# Shaping an antibody against a GntR-type domain

A tryptophan in a loop, with leucines nearby, gives a hydrophobic corner to this site on an HTH gntR-type domain-containing protein from Nocardiopsis ansamitocini. The binder is an antibody Fv. All structures and effects described here come from computation, and none has been measured.

Target sequence: MVSGAPIAVSSPGGTDALTGRLKGWSAGPGALYRKLAAALARLVEEGSLAKGERLPSERVLATALGISRTTVVAAYNELRAAGVLDGRKGSGARVDRHR

Starting design: VH: QVQLVQSGAEVKKPGASVKVSCETSGYTFTSYGYSWVRQAPGHGLEWMGWIVPKFEITNYAQKLQGRVTMTTDTSTSTAYMELRSLRSDDTAVYYCARIYYPDQTLDYWGQGTLVTVSS VL: DIQMTQSPSSVSASVGDRVTITCRASQGIDDDLAWFQHKPGKAPKLLIYAADNLESGVPSRFSGSGSGTDFTLTISSLQPEDFATYYCQQSKDDSHTFGQGTRLEIK

The predicted pose of the binder on its target:
């Protein structure tokens, strides 16, 4: 896989491009939401998810991954608490512009 | 025609393992998830876990964690459930069912596999 | 895990009766609830999904209602083939728990 290239999440096919970069994300022990959060945080850290980029809605990502919305919501909330996603009310699932 | 066909009945001794297969046809195997559900005699339906083949994601019922493994073989469009360290209260009919992701519903089911655990 | 509690545990009814079965979740599950019919020797059959949507091929005498924690399955005019055990199932989280079942018997 060619890594490091930014993912155009908001364009057509962007959700599929994102989930393609998450292969193996659930491996190992622990809660699904923490593993998903860690995988998404890694994509932000390596630049694959650019500052200010909007992630798919919780419902869209849950359907694409075959997991519950509750798991995706918990993962996004963990990323907000860690400062990876914008924590401001009404900002949606957007990568923090100040990282 | 959407079809889920399960392997035949099994008789096992306590401490053994069983692996039930669920062979699917009539649709794209990797576009759906697969849930395993069992019913012991005189009891209701019990969710055991599910698997998402496309991303190899599993989630198991907490009481079965450590004893159950769910796998798939995409080349044969088949889902598997293995239950280890069998006990007599694992005697049940085991079902596989297809998960439709948008609403997480079990829209098609296998015919069931009776697993009997007795000494 | 989210607990699903059905009431009643069993009900006796006659053909033509209106039957109501309830399901309560231990916490809010929005409309992430399905109803199943299960007859001895057969696989369970999906009746209702997303609380109130009738599955294709299911007779219109079946209907679902509710949201949040309290849900109802209604059979408006009971037919002989409706005597079975009925289960609710939640899919709000990744643990897809069932209710304990309600057995519908001929009176």
């Amino acid at each position: 896989m060619v890594s490091g290239a930014p993912i155009a999440v908001s364009s057509p096919g962007g959700t599929d491009a994102l989930t393609g970069r998450l292969k193996g994300w659930s491996a190992g022990p622990g809660a699904l939401y923490r593993k998903l959060a860690a995988a998404l945080a890694r994509l932000v850290e390596e630049g694959s998810l650019a500052k200010g980029e909007r992630l798919p809605s919780e419902r869209v990502l849950a359907t694409a991954l075959g997991i519950s919305r509750t798991t995706v919501v918990a993962a996004y909330n963990e990323l907000r608490a860690a400062g990876v996603l914008d924590g401001r009310k009404g900002s949606g699932a957007r990568v923090d512009r100040h990282r | 025609q959407v079809q889920l066909v399960q392997s035949g009945a099994e008789v096992k001794k306590p401490g053994a393992s069983v692996k039930v297969s669920c062979e699917t046809s009539g649709y794209t195997f990797t576009s759906y998830g697969y849930s395993w559900v069992r019913q012991a005699p005189g009891h209701g339906l019990e969710w055991m876990g599910w698997i998402v083949p496309k991303f190899e994601i599993t989630n198991y019922a907490q009481k079965l964690q450590g004893r159950v493994t769910m796998t798939t073989d995409t080349s044969t469009s088949t889902a598997y459930m293995e239950l280890r360290s069998l006990r007599s209260d694992d005697t049940a009919v085991y079902y596989c069912a297809r998960i439709y992701y948008p609403d997480q519903t079990l829209d098609y089911w296998g015919q069931g596999t009776l697993v009997t655990v007795s000494s | 895990d989210i607990q699903m509690t059905q009431s009643p545990s069993s009900v006796s009814a006659s053909v033509g009766d209106r039957v109501t079965i309830t399901c309560r979740a231990s916490q809010g599950i929005d409309d992430d609830l399905a109803w199943f019919q299960h007859k001895p020797g057969k696989a369970p059959k999906l009746l209702i999904y997303a609380a109130d949507n009738l599955e294709s091929g299911v007779p219109s005498r079946f209907s679902g209602s509710g949201s949040g924690t309290d849900f109802t399955l209604t059979i408006s005019s009971l037919q002989p083939e409706d005597f079975a055990t009925y289960y609710c199932q939640q899919s709000k989280d990744d643990s897809h728990t069932f209710g304990q079942g309600t057995r519908l018997e001929i009176k």

H: and L: mark the antibody's heavy and light chains, and unprefixed residues belong to the target. Numbering is sequential along each chain. Each step alters the parent, the best design so far.

Initially, CDR-H2 rests against Thr19, Trp25, Ser26 and Leu65 to Ile67. CDR-H3 meets Thr63 and Gly66, while CDR-L3 hydrogen-bonds to Ser68, Thr70 and Thr71.

## Step 1

Problem: What does L:Lys92Tyr do in CDR-L3?

Solution: Computed binding is essentially unchanged, so the parent stays. Tyrosine keeps the backbone hydrogen bond to Thr70, which needs no particular side chain, and adds packing there. L:Asp30 also gains a salt bridge with Arg69, but these additions bring no clear benefit.

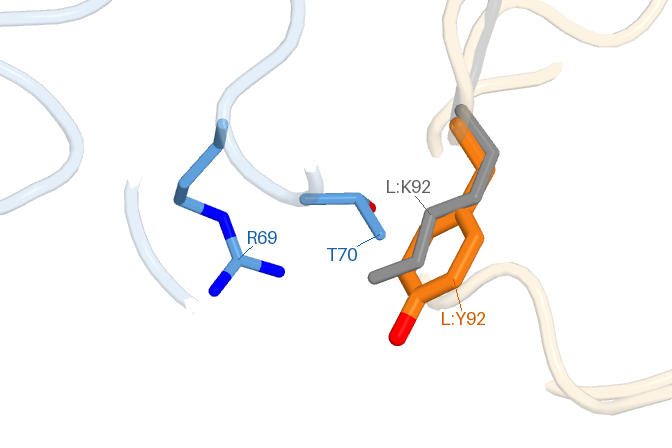
L:Lys92Tyr beside Arg69 and Thr70, with the old side chain gray, the new one orange and target residues blue. Dashes in these pictures mark polar contacts in a single prediction; a bond that most other predictions lack is treated as absent in the text.

## Step 2

Problem: How does H:Asn59Lys fare in CDR-H2?

Solution: The predicted effect is neutral, and the change is dropped. Both side chains only graze Leu32, whose hydrocarbon offers no partner for a charge.

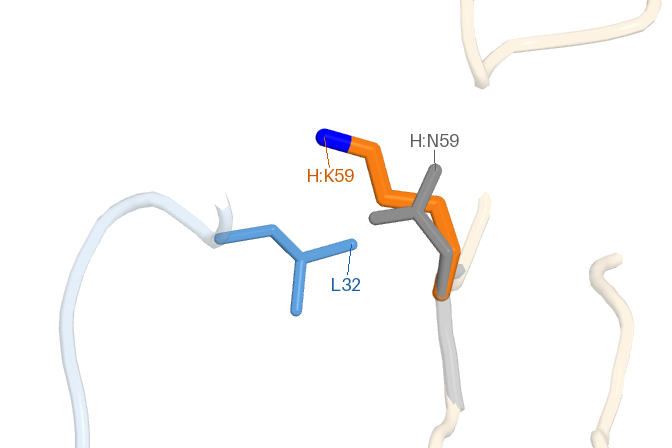
H:Asn59Lys near Leu32.

## Step 3

Problem: What follows from H:Glu56Asp + H:Ile57Val + H:Tyr101Asp + L:Asp94Arg?

Solution: This is a far poorer predicted binder, with no reliable placement on the target. In the parent, H:Glu56 brushes Ser26, H:Ile57 contacts Trp25, Ser26 and Ile67, H:Tyr101 lies against Gly66, and L:Asp94 hydrogen-bonds to Ser68 and Thr71. Losing the aromatic ring or reversing the aspartate's charge could be costly, but no change is isolated.

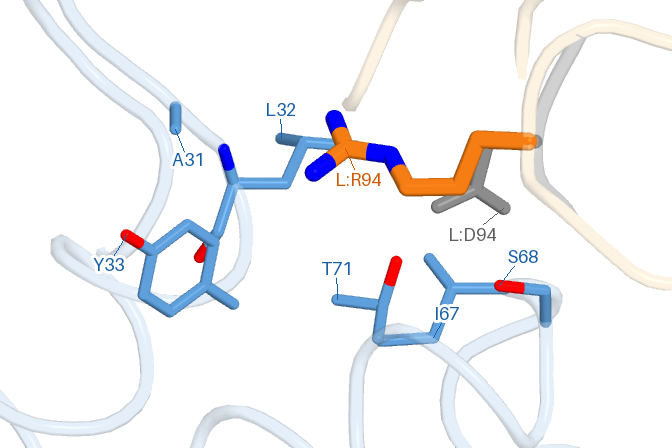
L:Asp94Arg laid onto the parent's pose, near Leu32, Ser68 and Thr71.

## Step 4

Problem: What happens with H:Val52Ala + L:Asp93Asn?

Solution: Computed binding goes down sharply, and no dependable pose emerges. The parent's H:Val52 sits against Gly66, while L:Asp93 only skims Ser68 and Thr70. Glycine lets a partner approach closely, and alanine may be too short to reach it, although the lost light-chain charge could also matter.

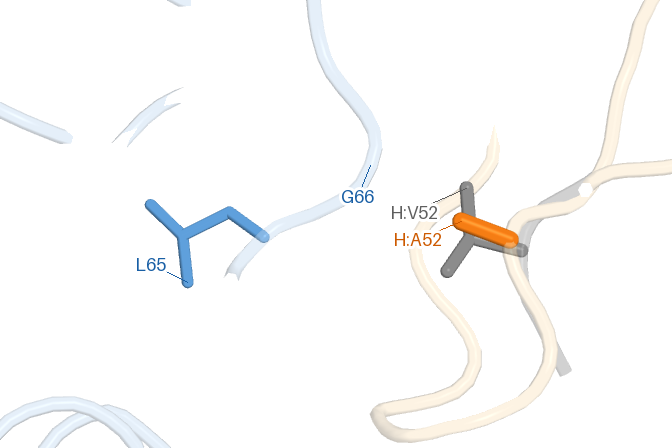
H:Val52Ala beside Leu65 and Gly66.

## Step 5

Problem: How does CDR-H2 respond to H:Ile57Tyr?

Solution: The change is expected to reduce affinity greatly. Isoleucine fits among Trp25, Ser26 and Ile67, whereas the tyrosine variant cannot be placed with confidence. The space probably cannot hold a long, rigid ring.

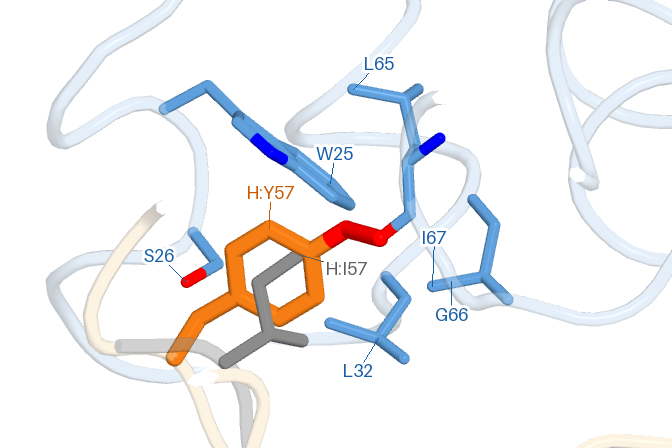
H:Ile57Tyr among Trp25, Ser26 and Ile67.

## Step 6

Problem: What about H:Ile57Val alone?

Solution: This design is expected to be a stronger binder and becomes the parent. Valine retains Trp25 and Ser26 and trades Ile67 for Leu32, while H:Phe55 gains contact with Trp25. One fewer carbon may let the loop settle more snugly against the tryptophan.

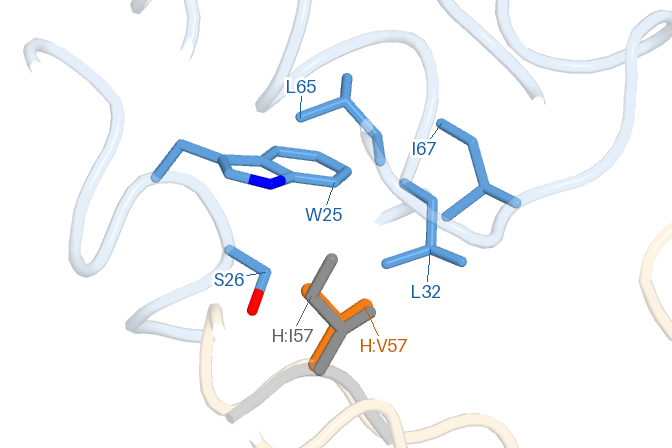
H:Ile57Val among Trp25, Ser26, Leu32 and Ile67.

## Step 7

Problem: What comes of H:Phe55Leu + H:Gln104Arg?

Solution: The predicted effect is strongly negative. Phenylalanine spans Thr19, Trp25 and Leu65, but leucine reaches only Lys23. In CDR-H3, arginine lacks even the glutamine's faint contact with Gly66 and Ile67. H:Val57 also loses Leu32, and H:Tyr101 and H:Pro102 leave Thr63.

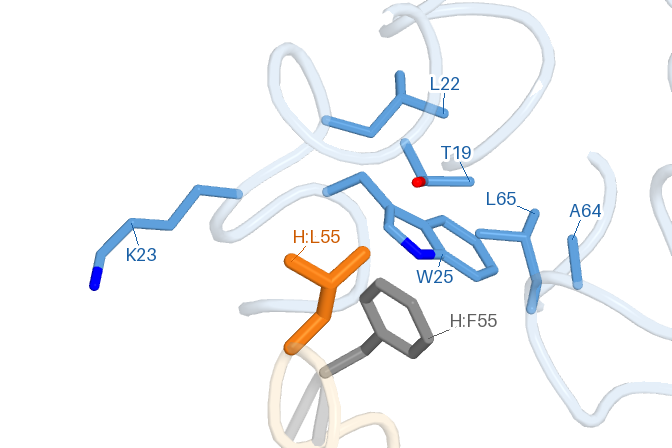
H:Phe55Leu near Thr19, Lys23, Trp25 and Leu65.

## Step 8

Problem: What does H:Phe55Leu do by itself?

Solution: Computed binding again falls steeply, so this change suffices for a large loss. Leucine once more exchanges Thr19, Trp25 and Leu65 for Lys23. In this pose, the broad ring seems necessary to bridge the patch.

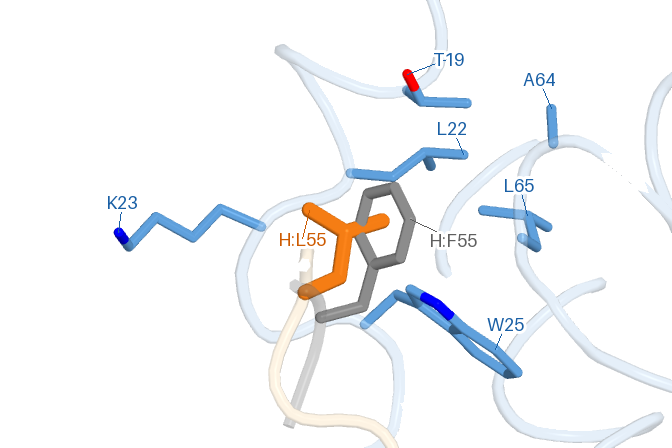
H:Phe55Leu alone, near Thr19, Lys23, Trp25 and Leu65.

## Step 9

Problem: How does H:Val57Ile + H:Asp103Gly + H:Gln104Arg + L:Lys92Tyr turn out?

Solution: The variant is expected to be a much weaker binder, and the parent stands. The pose shifts, and isoleucine contacts Trp25, Leu65 and Ile67, giving up Ser26 and Leu32. H:Gly103, like the aspartate, has no lasting partner, while H:Arg104 bonds to the Ile67 backbone. L:Tyr92 removes a positive charge near Arg69 and leans on Thr70, but without the backbone bond.

New contacts form with Gly4, Ile7 and Ala8, while H:Phe55 loses Trp25 and H:Pro102 loses Thr63. The losses may outweigh the gains, though no single change can be blamed.

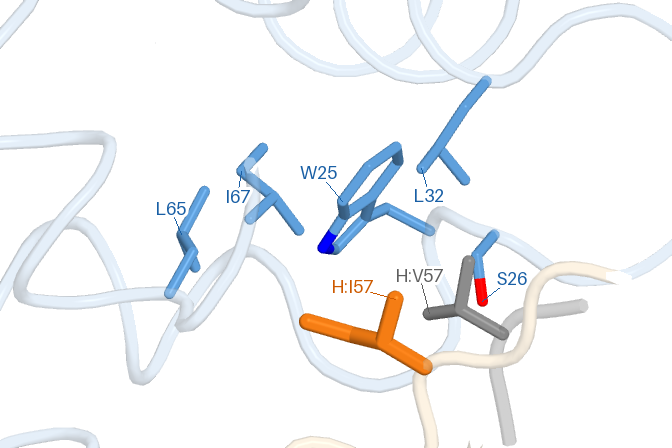
H:Val57Ile among Trp25, Leu32, Leu65 and Ile67.

## Step 10

Problem: What is the effect of H:Tyr100Val + L:Tyr49Gln, in CDR-H3 and the light framework?

Solution: The pair is expected to enhance affinity and is carried forward. Neither tyrosine holds a steady target contact. In a shifted pose, valine packs against Gly4 and glutamine brushes Ser3 and Gly4. H:Ser31 and H:Tyr101 form backbone-to-backbone hydrogen bonds with Ile7 and Ala5 respectively, and H:Tyr32 meets Pro6, while H:Tyr101 and H:Pro102 release Thr63.

Removing two bulky rings plausibly makes room for the target's N-terminal segment, though their separate contributions are unknown.

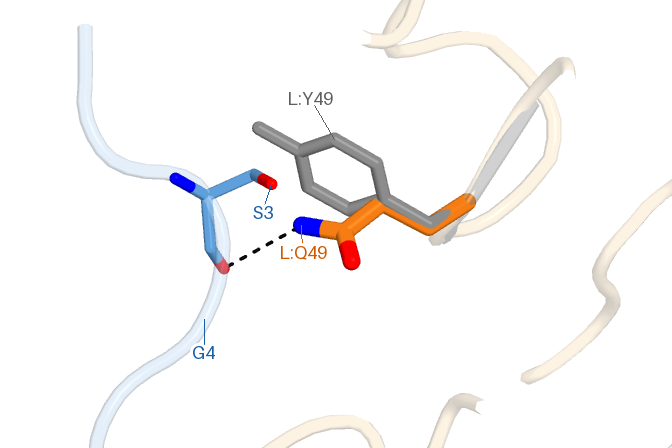
L:Tyr49Gln near Ser3 and Gly4, with the old binder laid onto the new pose.

## Step 11

Problem: What does H:Thr58Arg + H:Asp103Glu do?

Solution: Computed binding holds level, and the pair is not kept. H:Arg58 remains at the fringe of Leu32, like the threonine. Glutamate, one carbon longer than the unengaged aspartate, hydrogen-bonds to Ser3 and the Gly4 backbone, and H:Tyr101 adds a backbone bond to Gly4. The contacts do not explain the flat result.

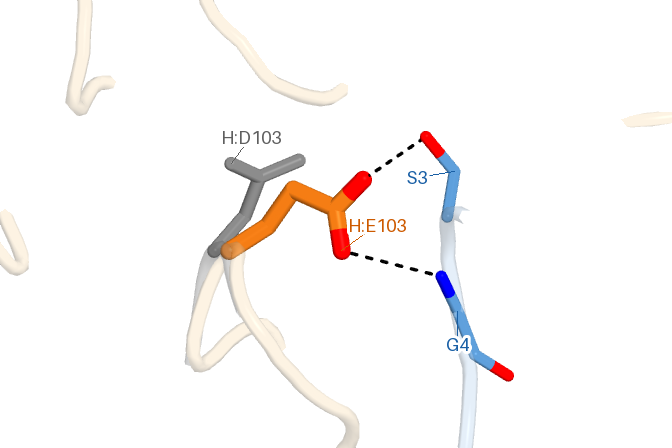
H:Asp103Glu beside Ser3 and Gly4.

## Step 12

Problem: How does H:Phe55Tyr compare with the parent?

Solution: It is a poorer predicted binder. Phenylalanine now rests on Thr19 and Leu65. Tyrosine keeps Thr19, bonds to its backbone and touches Lys23, but loses Leu65. A hydroxyl may fit awkwardly in this largely nonpolar patch, despite its hydrogen bond.

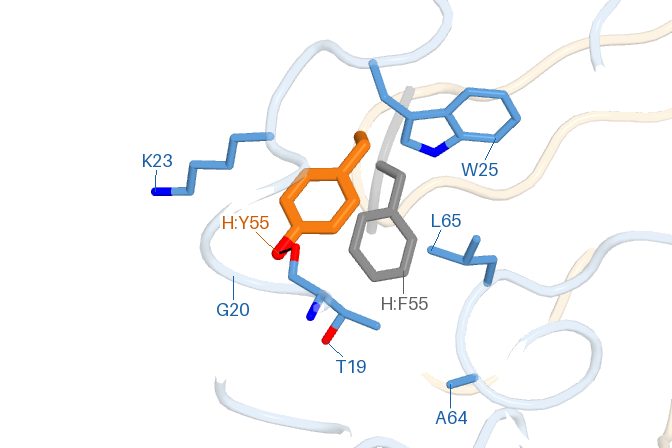
H:Phe55Tyr near Thr19, Lys23 and Leu65.

## Step 13

Problem: What does H:Phe55Leu do on the current parent?

Solution: Predicted affinity is about the same, so phenylalanine stays. Leucine gives up Leu65 but contacts Thr19, Leu22 and Lys23. H:Lys54 gains a bond to the Ala64 backbone, and L:Asp93 loses Thr70. Unlike in step 8, leucine has several partners, presumably because the pose has shifted.

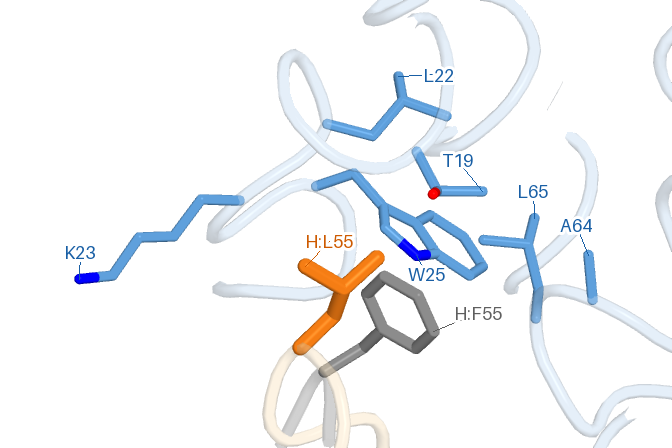
H:Phe55Leu among Thr19, Leu22, Lys23 and Leu65.

## Step 14

Problem: What results from H:Phe55Leu + H:Thr58Arg + H:Asp103Glu + L:Lys92Tyr?

Solution: Computed binding goes up, making this the new parent. Leucine trades Leu65 for Leu22, Lys23 and Trp25 while keeping Thr19. Glutamate bonds to Ser3 and Gly4, tyrosine adds packing on Thr70, and arginine stays peripheral. H:Lys54 bonds to the Ala64 backbone and H:Pro102 meets Met1, while H:Val57 loses Ser26 and L:Asp93 loses Thr70.

These changes are neutral in steps 1, 11 and 13, so small benefits may be adding up.

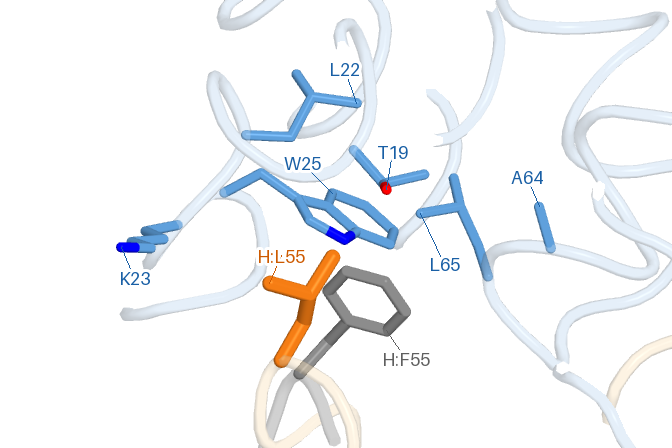
H:Phe55Leu among Thr19, Leu22, Lys23 and Trp25.

## Step 15

Problem: How does CDR-H3 respond to H:Pro102Glu + H:Gln104Asn?

Solution: The predicted effect is large and negative. Glutamate loses the proline's contact with Met1 and merely grazes Thr63, and the shorter asparagine loses the glutamine's bond to the Ile67 backbone. H:Val57 picks up Ser26 and Leu32, but contacts with Gly4, Pro6 and Ile7 disappear. Proline's rigidity, glutamine's reach or both may hold the loop against the N-terminal segment.

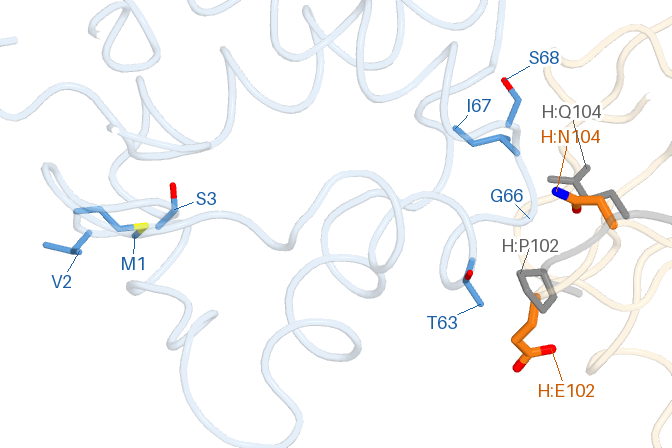
H:Pro102Glu + H:Gln104Asn near Met1, Thr63 and Ile67.

## Step 16

Problem: What happens with H:Leu55Phe + L:Asp93Leu?

Solution: The pair is expected to reduce affinity substantially and is discarded. Phenylalanine keeps Thr19 but swaps Leu22, Lys23 and Trp25 for Ala64 and Leu65. L:Leu93 engages Tyr33 and Thr70, more than the aspartate manages. H:Lys54 moves its bond from Ala64 to Ala8, H:Pro102 loses Met1, and H:Gln104 loses its Ile67 bond. Either change could drive this rearrangement.

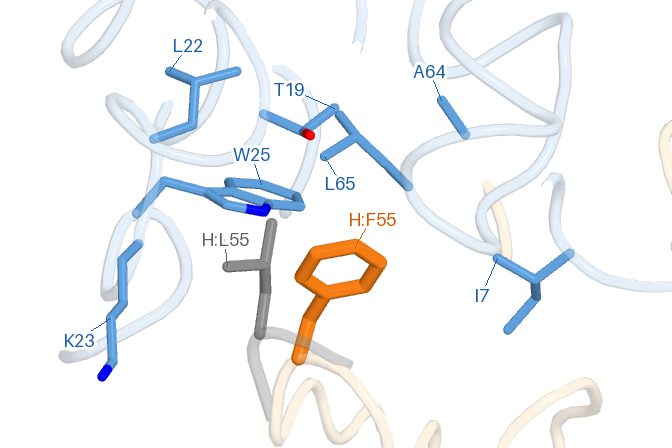
H:Leu55Phe among Thr19, Trp25, Ala64 and Leu65.

## What the target wants

The best design comes from step 14 and is a far better predicted binder than the start, with a confidently modelled interface. It carries H:Phe55Leu + H:Ile57Val + H:Thr58Arg + H:Tyr100Val + H:Asp103Glu + L:Tyr49Gln + L:Lys92Tyr.

Final design: VH: QVQLVQSGAEVKKPGASVKVSCETSGYTFTSYGYSWVRQAPGHGLEWMGWIVPKLEVRNYAQKLQGRVTMTTDTSTSTAYMELRSLRSDDTAVYYCARIVYPEQTLDYWGQGTLVTVSS VL: DIQMTQSPSSVSASVGDRVTITCRASQGIDDDLAWFQHKPGKAPKLLIQAADNLESGVPSRFSGSGSGTDFTLTISSLQPEDFATYYCQQSYDDSHTFGQGTRLEIK

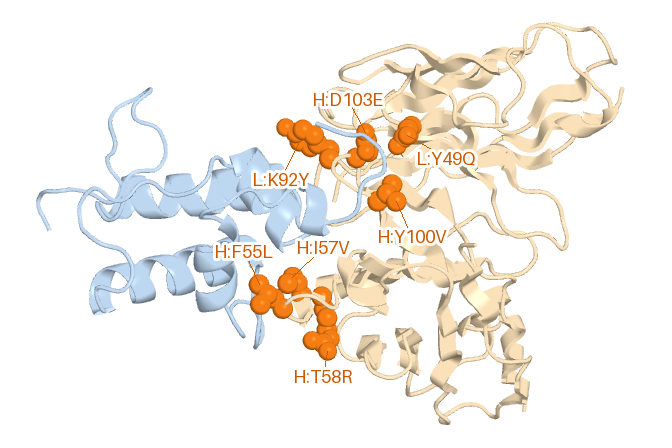
The final complex, with the target pale blue, the binder pale orange and side chains that differ from the start as orange spheres.

Around Trp25, the predictions favor nonpolar side chains: a compact H:Val57 and, in the final setting, H:Leu55. Nearby, H:Trp50 covers Leu32 and Ile67, and H:Val52 and H:Tyr101 meet Gly66.

Along Met1 to Ile7, they favor room for the target's backbone, apparently provided by H:Val100 and L:Gln49. H:Ser31 and H:Tyr101 supply backbone bonds, H:Tyr32 and H:Pro102 add packing, and H:Glu103 reaches Ser3 and Gly4. From Ile67 to Thr71, the modelled interface relies on hydrogen bonds from H:Gln104, L:Asp94 and the L:Tyr92 backbone.

The predictions argue against tyrosine at H:55 or H:57, and against leucine at H:55 in the earlier pose. They also suggest caution with H:Val52, H:Tyr101, H:Pro102, H:Gln104, L:Asp93 and L:Asp94, although these are altered only in combinations. An added hydrogen bond alone is no assurance of better computed binding.